# Fitting an antibody to a DUF126 domain

How does an antibody grip a surface that mixes oily side chains with charged ones? This site on a DUF126 domain-containing protein from a Chloroflexia bacterium poses that problem: strands carry phenylalanine, methionine and arginine, with acidic residues nearby. Covering nonpolar atoms pays, but polar groups stripped of water need new partners.

The target sequence: MGHIVTFQTQTVLSGEVFGEALAADAPLSFWGGIDPDTGEIIDRRHPLSGSNVAGRVLVIPFGRGSCSGSGILLESIRNGTAPVAIVTSHIDQIISLGAILGDELYGTYPVVLVMAKEDRLQISTGDMVAIGANGLARITPAGGV

The starting antibody Fv: VH: QVQLQQSRAELARPGASVKMSCKASGYLYSQDKIQWVKQRPGQALEWIGYIRPKKGITKNNQKFKDKATLTADKSSSTAYMQLSSLTSDDSAVYYCARMLIFRSYWGQGTTLTVSS VL: DIVLTQSPAILSVTPGDSVSLSCRASQSIGYALHWYQQRSHESPRLLITYAFLLASGIPSRFSGNGSGTDFTLNINSVETEDFGMYFCQQSYSLPYTFGGGTKLEIK

In silico complex, binder last:
Amino acid sequence: MGHIVTFQTQTVLSGEVFGEALAADAPLSFWGGIDPDTGEIIDRRHPLSGSNVAGRVLVIPFGRGSCSGSGILLESIRNGTAPVAIVTSHIDQIISLGAILGDELYGTYPVVLVMAKEDRLQISTGDMVAIGANGLARITPAGGV
Amino acid sequence: QVQLQQSRAELARPGASVKMSCKASGYLYSQDKIQWVKQRPGQALEWIGYIRPKKGITKNNQKFKDKATLTADKSSSTAYMQLSSLTSDDSAVYYCARMLIFRSYWGQGTTLTVSS
Amino acid sequence: DIVLTQSPAILSVTPGDSVSLSCRASQSIGYALHWYQQRSHESPRLLITYAFLLASGIPSRFSGNGSGTDFTLNINSVETEDFGMYFCQQSYSLPYTFGGGTKLEIK
């Protein structure tokens, strides 16, 4: 059993989450940065370029870009290519709106959470993330499962 | 913490219908689900379906599509399951549950006995 | 539907023994396998979630491992309160399904 690290999050759109982290300390735009048909990160300047968000816990400082990003996230939800959760260090209204609309229109949505920067930075790509509806997060480091 | 209180045991005749309740004692968020599970004596659990009480959204196991109807009263945080066209195979304990990632909350069970 | 096959059906042990219970899925379910305990005349109790995560309030003598199709629940040094039924459950796809159970009984 690997060493489990526990963090508290602020829930913006709550839910139960389990998934593999896809983490970078670089903002990501859903408009132009993610392909909603595939889930691939297509922003070639982003550290996670080429990785796939589908079914993952996306861990970034905040979203970037225009309000059209809510529409791209909504399309990703419809296609089944969206992350299961999006963790940021500040409330992101574009991400939040896309997730709310996904729940209203399709009955599914990524959980949207805020985590302090110092805690978020301890999460690496490949870590297993489990988060309860009360916002308590348990992180199992890669190779510790 | 949320506790689940289920309605009392039921005795019914074949062909009848019964409606069971499951009341949550705490606040339910819009994403919360109440699951329903059947357990015949000495047998494994069977998942019937869930309802999101605040949204009224349901998902049913196809096996129970014509047997079980899930509803909810949003204002009272109460979920309901109606079982129709009862047969002896419906005799079981029925649980409601809130299955969370780190915890589960289960009602005490409602025993249904169907006898002629 | 995803079938979960538990073995053995019955496991007879003395308190203090360490045991392993098996759950095998009919297709890969990743980590989406959960373990429940049910004592006689009680509601089920979550022990392990997502194959390896200990549920809140559960003693550390319980542990789980596995992924894909093969999963194990371990009980290190069985205590008298541990006797009862153990079920696995998958949450990978609807309908959720349960295994047939393993009865842990006193020898």
């Amino acid at each position: 059993m690997g060493h489990i690290v526990t963090f508290q999050t602020q829930t913006v759109l709550s839910g139960e989450v389990f998934g593999e982290a896809l983490a970078a300390d670089a903002p990501l735009s859903f408009w132009g940065g993610i392909d909603p048909d595939t889930g691939e990160i297509i922003d070639r300047r982003h550290p996670l370029s080429g990785s796939n968000v589908a079914g993952r816990v996306l861990v970034i400082p905040f979203g970037r870009g225009s309000c059209s990003g809510s529409g791209i996230l909504l399309e990703s939800i419809r296609n089944g290519t969206a992350p299961v959760a999006i963790v940021t260090s500040h409330i992101d209204q574009i991400i939040s709106l896309g997730a709310i609309l996904g729940d209203e229109l399709y009955g599914t949505y990524p959980v949207v959470l805020v985590m302090a920067k110092e805690d978020r930075l301890q999460i690496s790509t490949g870590d297993m993330v489990a988060i309860g509806a009360n916002g308590l997060a348990r992180i199992t480091p890669a190779g510790g499962v | 913490q949320v506790q689940l209180q289920q309605s009392r045991a039921e005795l019914a005749r074949p062909g009848a219908s019964v409606k069971m309740s499951c009341k949550a004692s705490g606040y339910l968020y819009s994403q919360d689900k109440i699951q329903w599970v059947k357990q015949r004596p000495g047998q494994a659990l069977e998942w019937i379906g869930y309802i999101r009480p605040k949204k009224g959204i349901t998902k049913n196991n196809q096996k129970f599509k014509d047997k079980a109807t899930l509803t909810a009263d949003k204002s009272s945080s109460t979920a309901y399951m109606q079982l129709s066209s009862l047969t002896s195979d419906d005799s079981a304990v029925y649980y409601c549950a809130r299955m969370l990632i780190f915890r589960s909350y289960w009602g005490q069970g409602t025993t249904l006995t169907v006898s002629s | 539907d995803i079938v979960l096959t538990q073995s053995p059906a019955i496991l007879s042990v003395t308190p203090g023994d360490s045991v392993s219970l098996s759950c095998r899925a009919s297709q890969s379910i990743g980590y989406a396998l959960h373990w429940y305990q049910q004592r006689s005349h009680e509601s089920p109790r979550l022990l392990i979630t997502y194959a390896f995560l200990l549920a809140s309030g559960i003693p550390s003598r319980f542990s789980g491992n596995g992924s894909g199709t093969d999963f194990t629940l371990n009980i290190n040094s069985v205590e008298t309160e541990d006797f009862g039924m153990y079920f696995c459950q998958q949450s990978y796809s609807l309908p959720y399904t349960f295994g047939g159970g393993t009865k842990l009984e006193i020898k």

Numbering is sequential along each chain and follows no antibody scheme. Nothing here is measured in a lab; structures and outcomes alike are computed. Each mutant is built on the running best, initially the starting design, and compared with it.

## Mutant 1

Q: Heavy-chain Arg52, in CDR-H2, forms a salt bridge with target Asp103. Is the Arg52 to Tyr mutant predicted to bind more strongly?

A: No, it is predicted to bind far more weakly, and no reliable pose emerges. Losing the positive charge beside Asp103 may be responsible, as may fitting a rigid ring where a flexible chain sat.

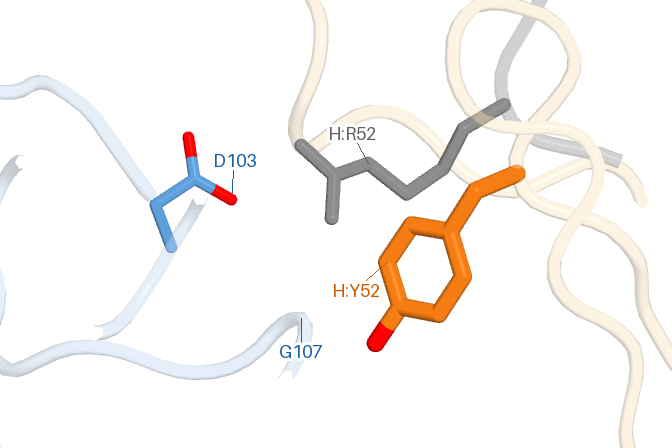
Heavy-chain Arg52 to Tyr near target Asp103 and Gly107, with the old side chain gray, the new one orange and target residues blue. Each close-up shows one of several predicted models, with close polar atoms joined by dashes; a bond that most other predictions lack is treated as absent in the text.

## Mutant 2

Q: Heavy-chain Phe102, in CDR-H3, rests against target Ala130, Ile131, Gly132 and Arg138. Light-chain Phe52, in CDR-L2, touches target Phe18, Met128, Thr140 and Val145. For tighter predicted binding, is Phe102 to Leu with Phe52 to Met worth synthesizing?

A: No, predicted binding is much worse and the placement becomes uncertain. Both replacements are hydrophobic, so ring shape may matter, though we cannot tell at which position.

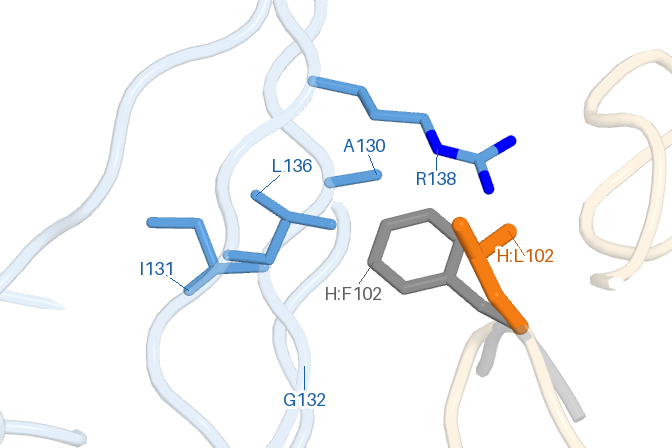
Heavy-chain Phe102 to Leu, laid onto the earlier pose, near target Ala130, Gly132 and Arg138.

## Mutant 3

Q: Heavy-chain Tyr29, in CDR-H1, has no lasting target contact. Could you check whether Tyr29 to Phe gives the target a stronger predicted partner?

A: No, a weaker one is predicted. Phe29 also stays off the target, while heavy-chain Lys54 gains a salt bridge with target Asp103, and heavy-chain Lys55 gains packing and a hydrogen bond to target Glu104. These contacts do not explain the decline.

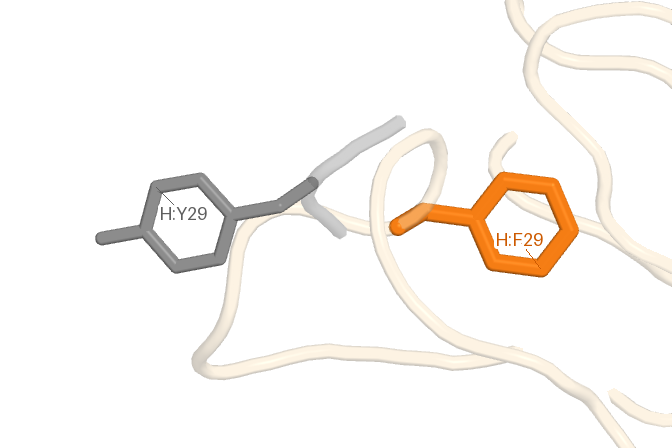
Heavy-chain Tyr29 to Phe, with the old binder laid onto the new pose and no target residue close enough to draw.

## Mutant 4

Q: Heavy-chain Arg52 pairs with target Asp103, and light-chain Tyr31, in CDR-L1, touches target Phe18, Met128 and Val145. Is Arg52 to Lys with Tyr31 to Lys expected to increase affinity?

A: No, a large decrease is expected, with no dependable pose. Lys52 keeps the charge but shortens the reach, while Lys31 brings charge to an oily patch. Either could be costly.

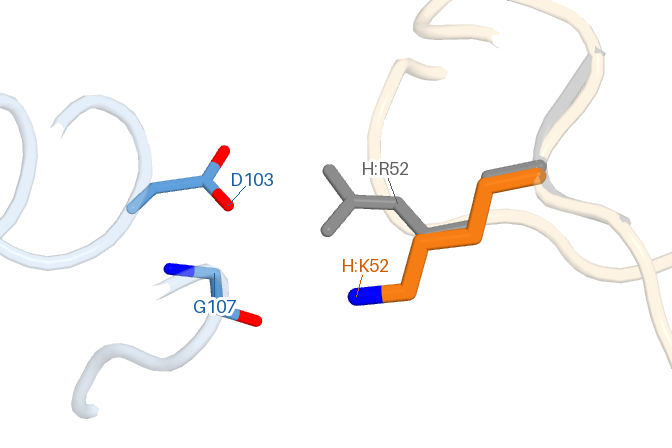
Heavy-chain Arg52 to Lys, laid onto the earlier pose, near target Asp103 and Gly107.

## Mutant 5

Q: Heavy-chain Ile101, in CDR-H3, contacts target Glu16 and Ala130, and its backbone hydrogen-bonds to Glu16. Does Ile101 to Arg push predicted affinity up or down?

A: Far down, and the model cannot settle on a pose. Arginine might seem a natural partner for Glu16, but a compact, nonpolar side chain probably fits better against Ala130.

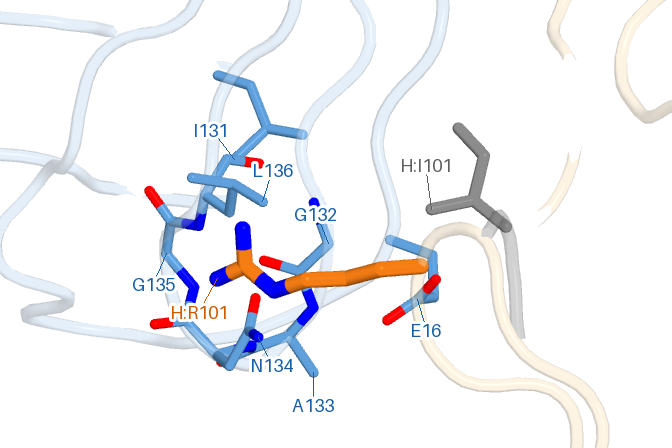
Heavy-chain Ile101 to Arg, laid onto the earlier pose, near target Glu16, Ile131 and Gly132.

## Mutant 6

Q: Heavy-chain Phe102 covers the target strand around Gly132, and light-chain Phe52 meets the patch around target Phe18. Is Phe102 to Tyr with Phe52 to Ile predicted to bind more strongly?

A: No, far weaker binding is predicted, without a trustworthy pose. The added hydroxyl may lack a partner, or isoleucine may poorly replace a flat ring; this pair cannot separate the two.

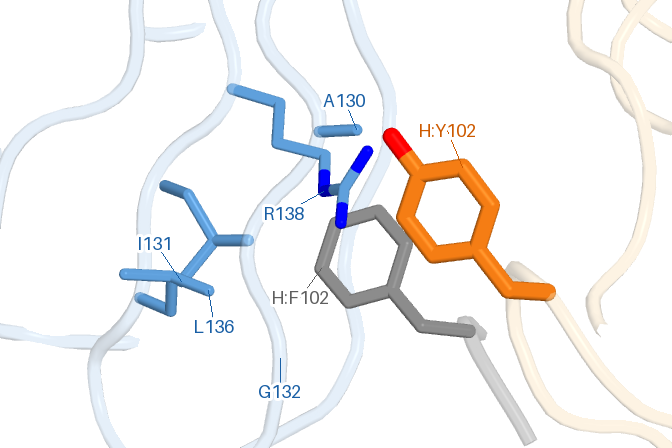
Heavy-chain Phe102 to Tyr near target Ala130, Gly132 and Arg138.

## Mutant 7

Q: Heavy-chain Arg52 pairs with target Asp103, while heavy-chain Phe102 lies over target Ala130 and Gly132. Is Arg52 to Glu with Phe102 to Trp worth making for tighter predicted binding?

A: No, it is predicted to bind much worse, with no clear placement. Glutamate could repel Asp103, and tryptophan could crowd the strand.

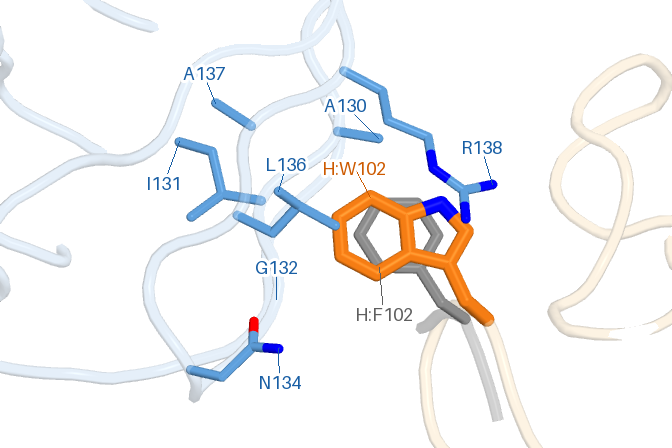
Heavy-chain Phe102 to Trp near target Ala130, Gly132, Leu136 and Arg138.

## Mutant 8

Q: Light-chain Phe52 and Leu53 both lean on target Phe18. Does Phe52 to Asp with Leu53 to Tyr give the target a stronger predicted partner?

A: No, a far weaker one is predicted, and the pose is unresolved. Burying aspartate against nonpolar residues is usually expensive, although the bulkier Tyr53 may also contribute.

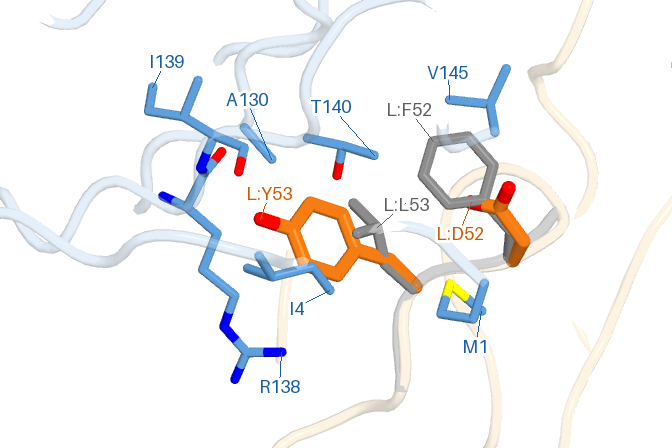
Light-chain Phe52 to Asp and Leu53 to Tyr, laid onto the earlier pose, near target Ile4, Arg138 and Thr140.

## Mutant 9

Q: Heavy-chain Gln31, in CDR-H1, packs against and hydrogen-bonds to target Tyr109. Light-chain Phe52 sits by target Phe18 and Thr140. Is Gln31 to Tyr with Phe52 to Trp expected to increase affinity?

A: No, a steep decrease is expected, and no convincing complex forms in the model. Both mutations add bulk, so crowding at either site is plausible.

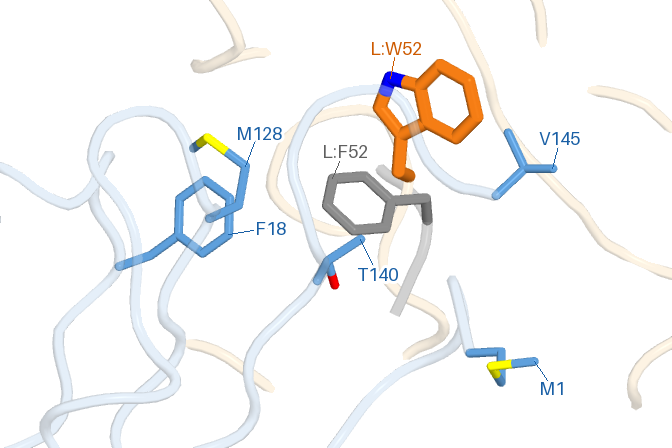
Light-chain Phe52 to Trp near target Phe18, Met128 and Thr140.

## Mutant 10

Q: Light-chain Phe52 touches target Phe18, Met128, Thr140 and Val145. Which way does Phe52 to Tyr push predicted affinity?

A: Up, by a large margin, and this becomes the running best. Tyr52 no longer touches Met128 or Val145, but still packs against Phe18 and Thr140 and now hydrogen-bonds to Thr140. The likely advantage is that it keeps the ring while giving the threonine a polar partner.

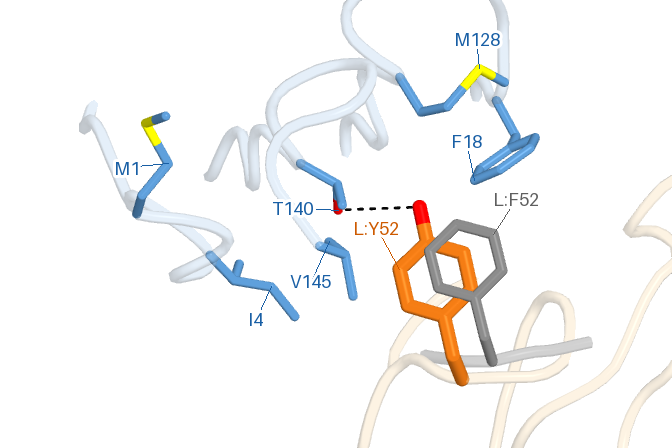
Light-chain Phe52 to Tyr near target Ile4, Phe18 and Thr140.

## Mutant 11

Q: Light-chain Tyr52 now engages target Phe18 and Thr140. Is the Tyr52 to Ser mutant predicted to bind more strongly?

A: No, it is predicted to bind more weakly. Ser52 makes no lasting contact and light-chain Leu53 loses Phe18, although heavy-chain Ser30 gains a hydrogen bond to target Asp103. A hydroxyl apparently needs the ring to carry it to Thr140.

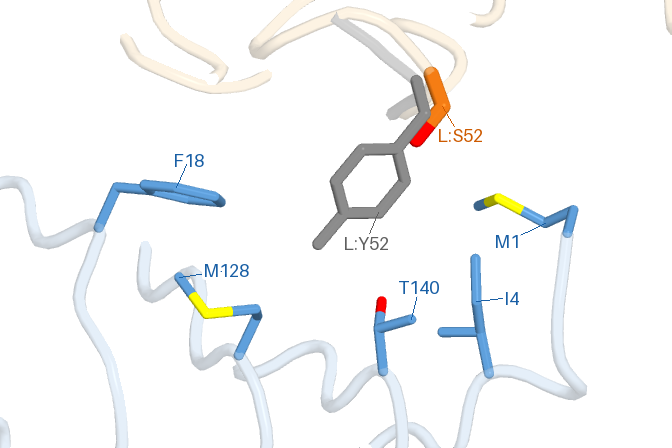
Light-chain Tyr52 to Ser near target Ile4, Phe18 and Thr140.

## Mutant 12

Q: Heavy-chain Ile101 contacts target Glu16 and Ala130, while heavy-chain Phe102 now meets target Ala130, Gly132, Leu136 and Arg138. Is changing both Ile101 and Phe102 to Trp worth a synthesis for tighter predicted binding?

A: No, predicted binding is far worse, with no credible pose. Adjacent tryptophans are probably too bulky for a loop this close to the target.

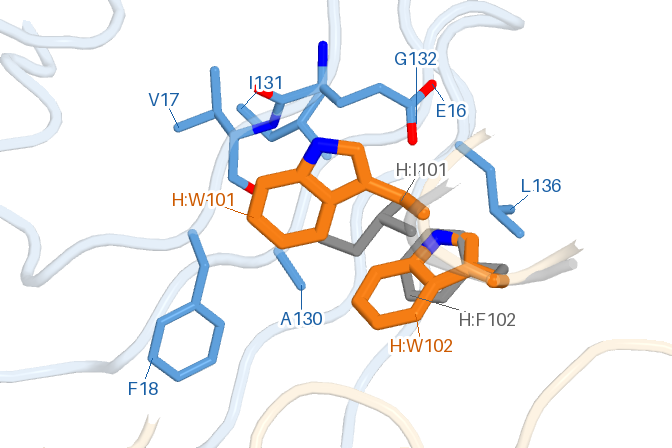
Heavy-chain Ile101 and Phe102 to Trp, laid onto the earlier pose, near target Glu16, Ala130 and Gly132.

## Mutant 13

Q: Heavy-chain Ser30 only grazes target Asp103, and heavy-chain Leu100 rests on target Glu16. Does Ser30 to Thr with Leu100 to Asn make a stronger predicted partner?

A: No, a weaker one is predicted. Thr30 has no persistent contact, while Asn100 still touches Glu16. Asparagine may cover the glutamate's carbon chain less well, but neither mutation is tested alone.

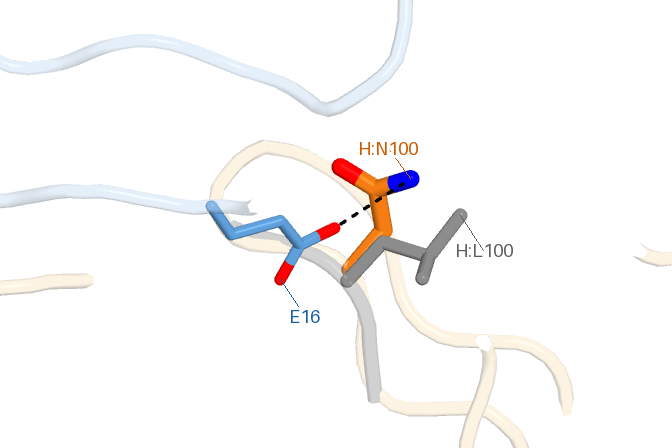
Heavy-chain Leu100 to Asn beside target Glu16.

## Mutant 14

Q: Heavy-chain Phe102 lies against target Ala130, Gly132, Leu136 and Arg138. Is Phe102 to Met expected to increase affinity?

A: No, a large decrease is expected, and the pose becomes unreliable. This mutation isolates the position, so hydrophobicity alone seems insufficient. Small alanine and glycine leave a shallow surface that probably suits a flat ring.

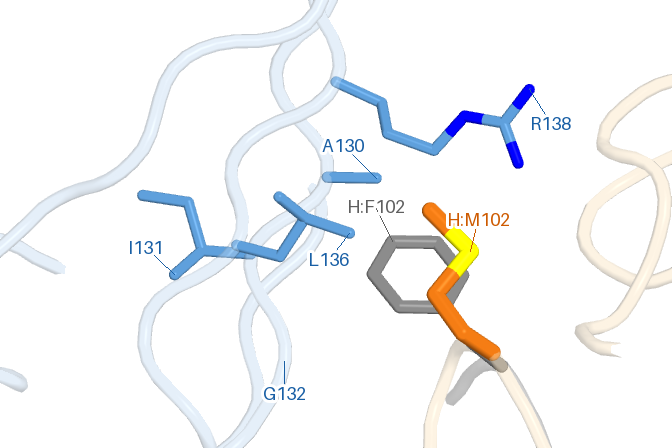
Heavy-chain Phe102 to Met near target Ala130, Gly132, Leu136 and Arg138.

## Mutant 15

Q: Light-chain Leu53 sits against target Phe18. Would Leu53 to Ala move predicted affinity up or down?

A: Sharply down, leaving the placement in doubt. Alanine is probably too short to reach Phe18 and may leave a gap in the packing.

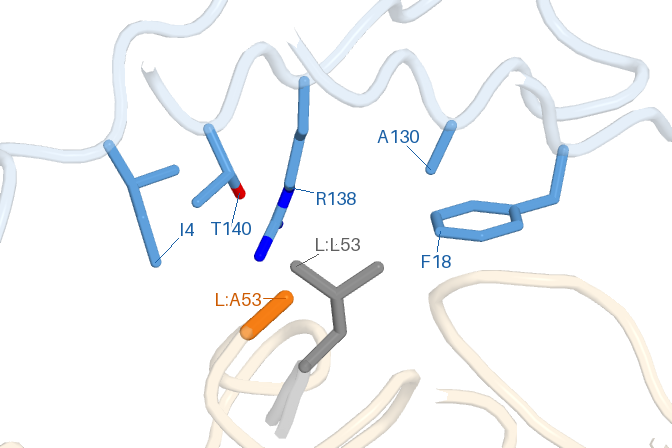
Light-chain Leu53 to Ala near target Phe18, Ala130 and Arg138.

## Mutant 16

Q: Heavy-chain Lys33, in CDR-H1, and Lys54, in CDR-H2, have no sustained target contacts. Is Lys33 to Glu with Lys54 to Leu predicted to bind more strongly?

A: Yes, stronger binding is predicted, making this the running best. Neither new residue holds a target contact. On the heavy chain, Leu28 gains packing with target Ala133, Tyr29 with target Glu16, and Ser30 hydrogen-bonds to target Asp103. Meanwhile, the Arg52 salt bridge to Asp103 and the Lys55 bridge to target Glu104 disappear. The effect seems indirect, perhaps a resettling of the loops, and neither mutation can take sole credit.

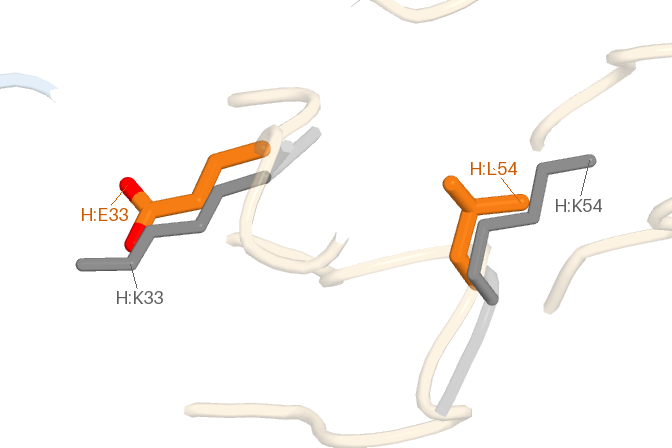
Heavy-chain Lys33 to Glu and Lys54 to Leu, with no target residue close enough to draw.

## What this target wants

The overall best is mutant 16, carrying light-chain Phe52 to Tyr and heavy-chain Lys33 to Glu and Lys54 to Leu. It has a confidently modelled interface and is predicted to bind far better than the start.

Its sequence: VH: QVQLQQSRAELARPGASVKMSCKASGYLYSQDEIQWVKQRPGQALEWIGYIRPLKGITKNNQKFKDKATLTADKSSSTAYMQLSSLTSDDSAVYYCARMLIFRSYWGQGTTLTVSS VL: DIVLTQSPAILSVTPGDSVSLSCRASQSIGYALHWYQQRSHESPRLLITYAYLLASGIPSRFSGNGSGTDFTLNINSVETEDFGMYFCQQSYSLPYTFGGGTKLEIK

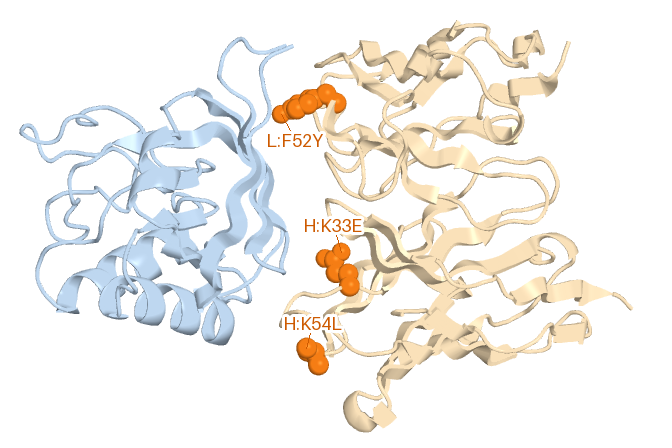
The final complex, with the target pale blue, the binder pale orange and side chains that differ from the start as orange spheres.

The predictions favor surrounding target Phe18 with light-chain Tyr31, Tyr50, Tyr52 and Leu53. Tyrosine is the best residue tried at 52, where it also hydrogen-bonds to target Thr140. Nearby, the light-chain Leu54 backbone bonds to target Arg138.

Along target Glu16 and the Ala130 strand, they favor heavy-chain Leu100, Ile101 and Phe102: aliphatic side chains followed by a plain aromatic ring.

Target Asp103 ends up with polar partners, hydrogen-bonding to heavy-chain Ser30 and Gln31 and pairing with heavy-chain Lys55. Heavy-chain Arg52 is worth keeping because every mutant replacing it fares badly, though its salt bridge appears dispensable. Heavy-chain Tyr29 also merits keeping, and finally rests against target Ser14 to Glu16.

The predictions discourage shrinking light-chain Tyr52 or Leu53, putting arginine at heavy-chain 101, and replacing heavy-chain Phe102. Tryptophans and new charges on the oily patch also look risky, though they appear only in paired mutations.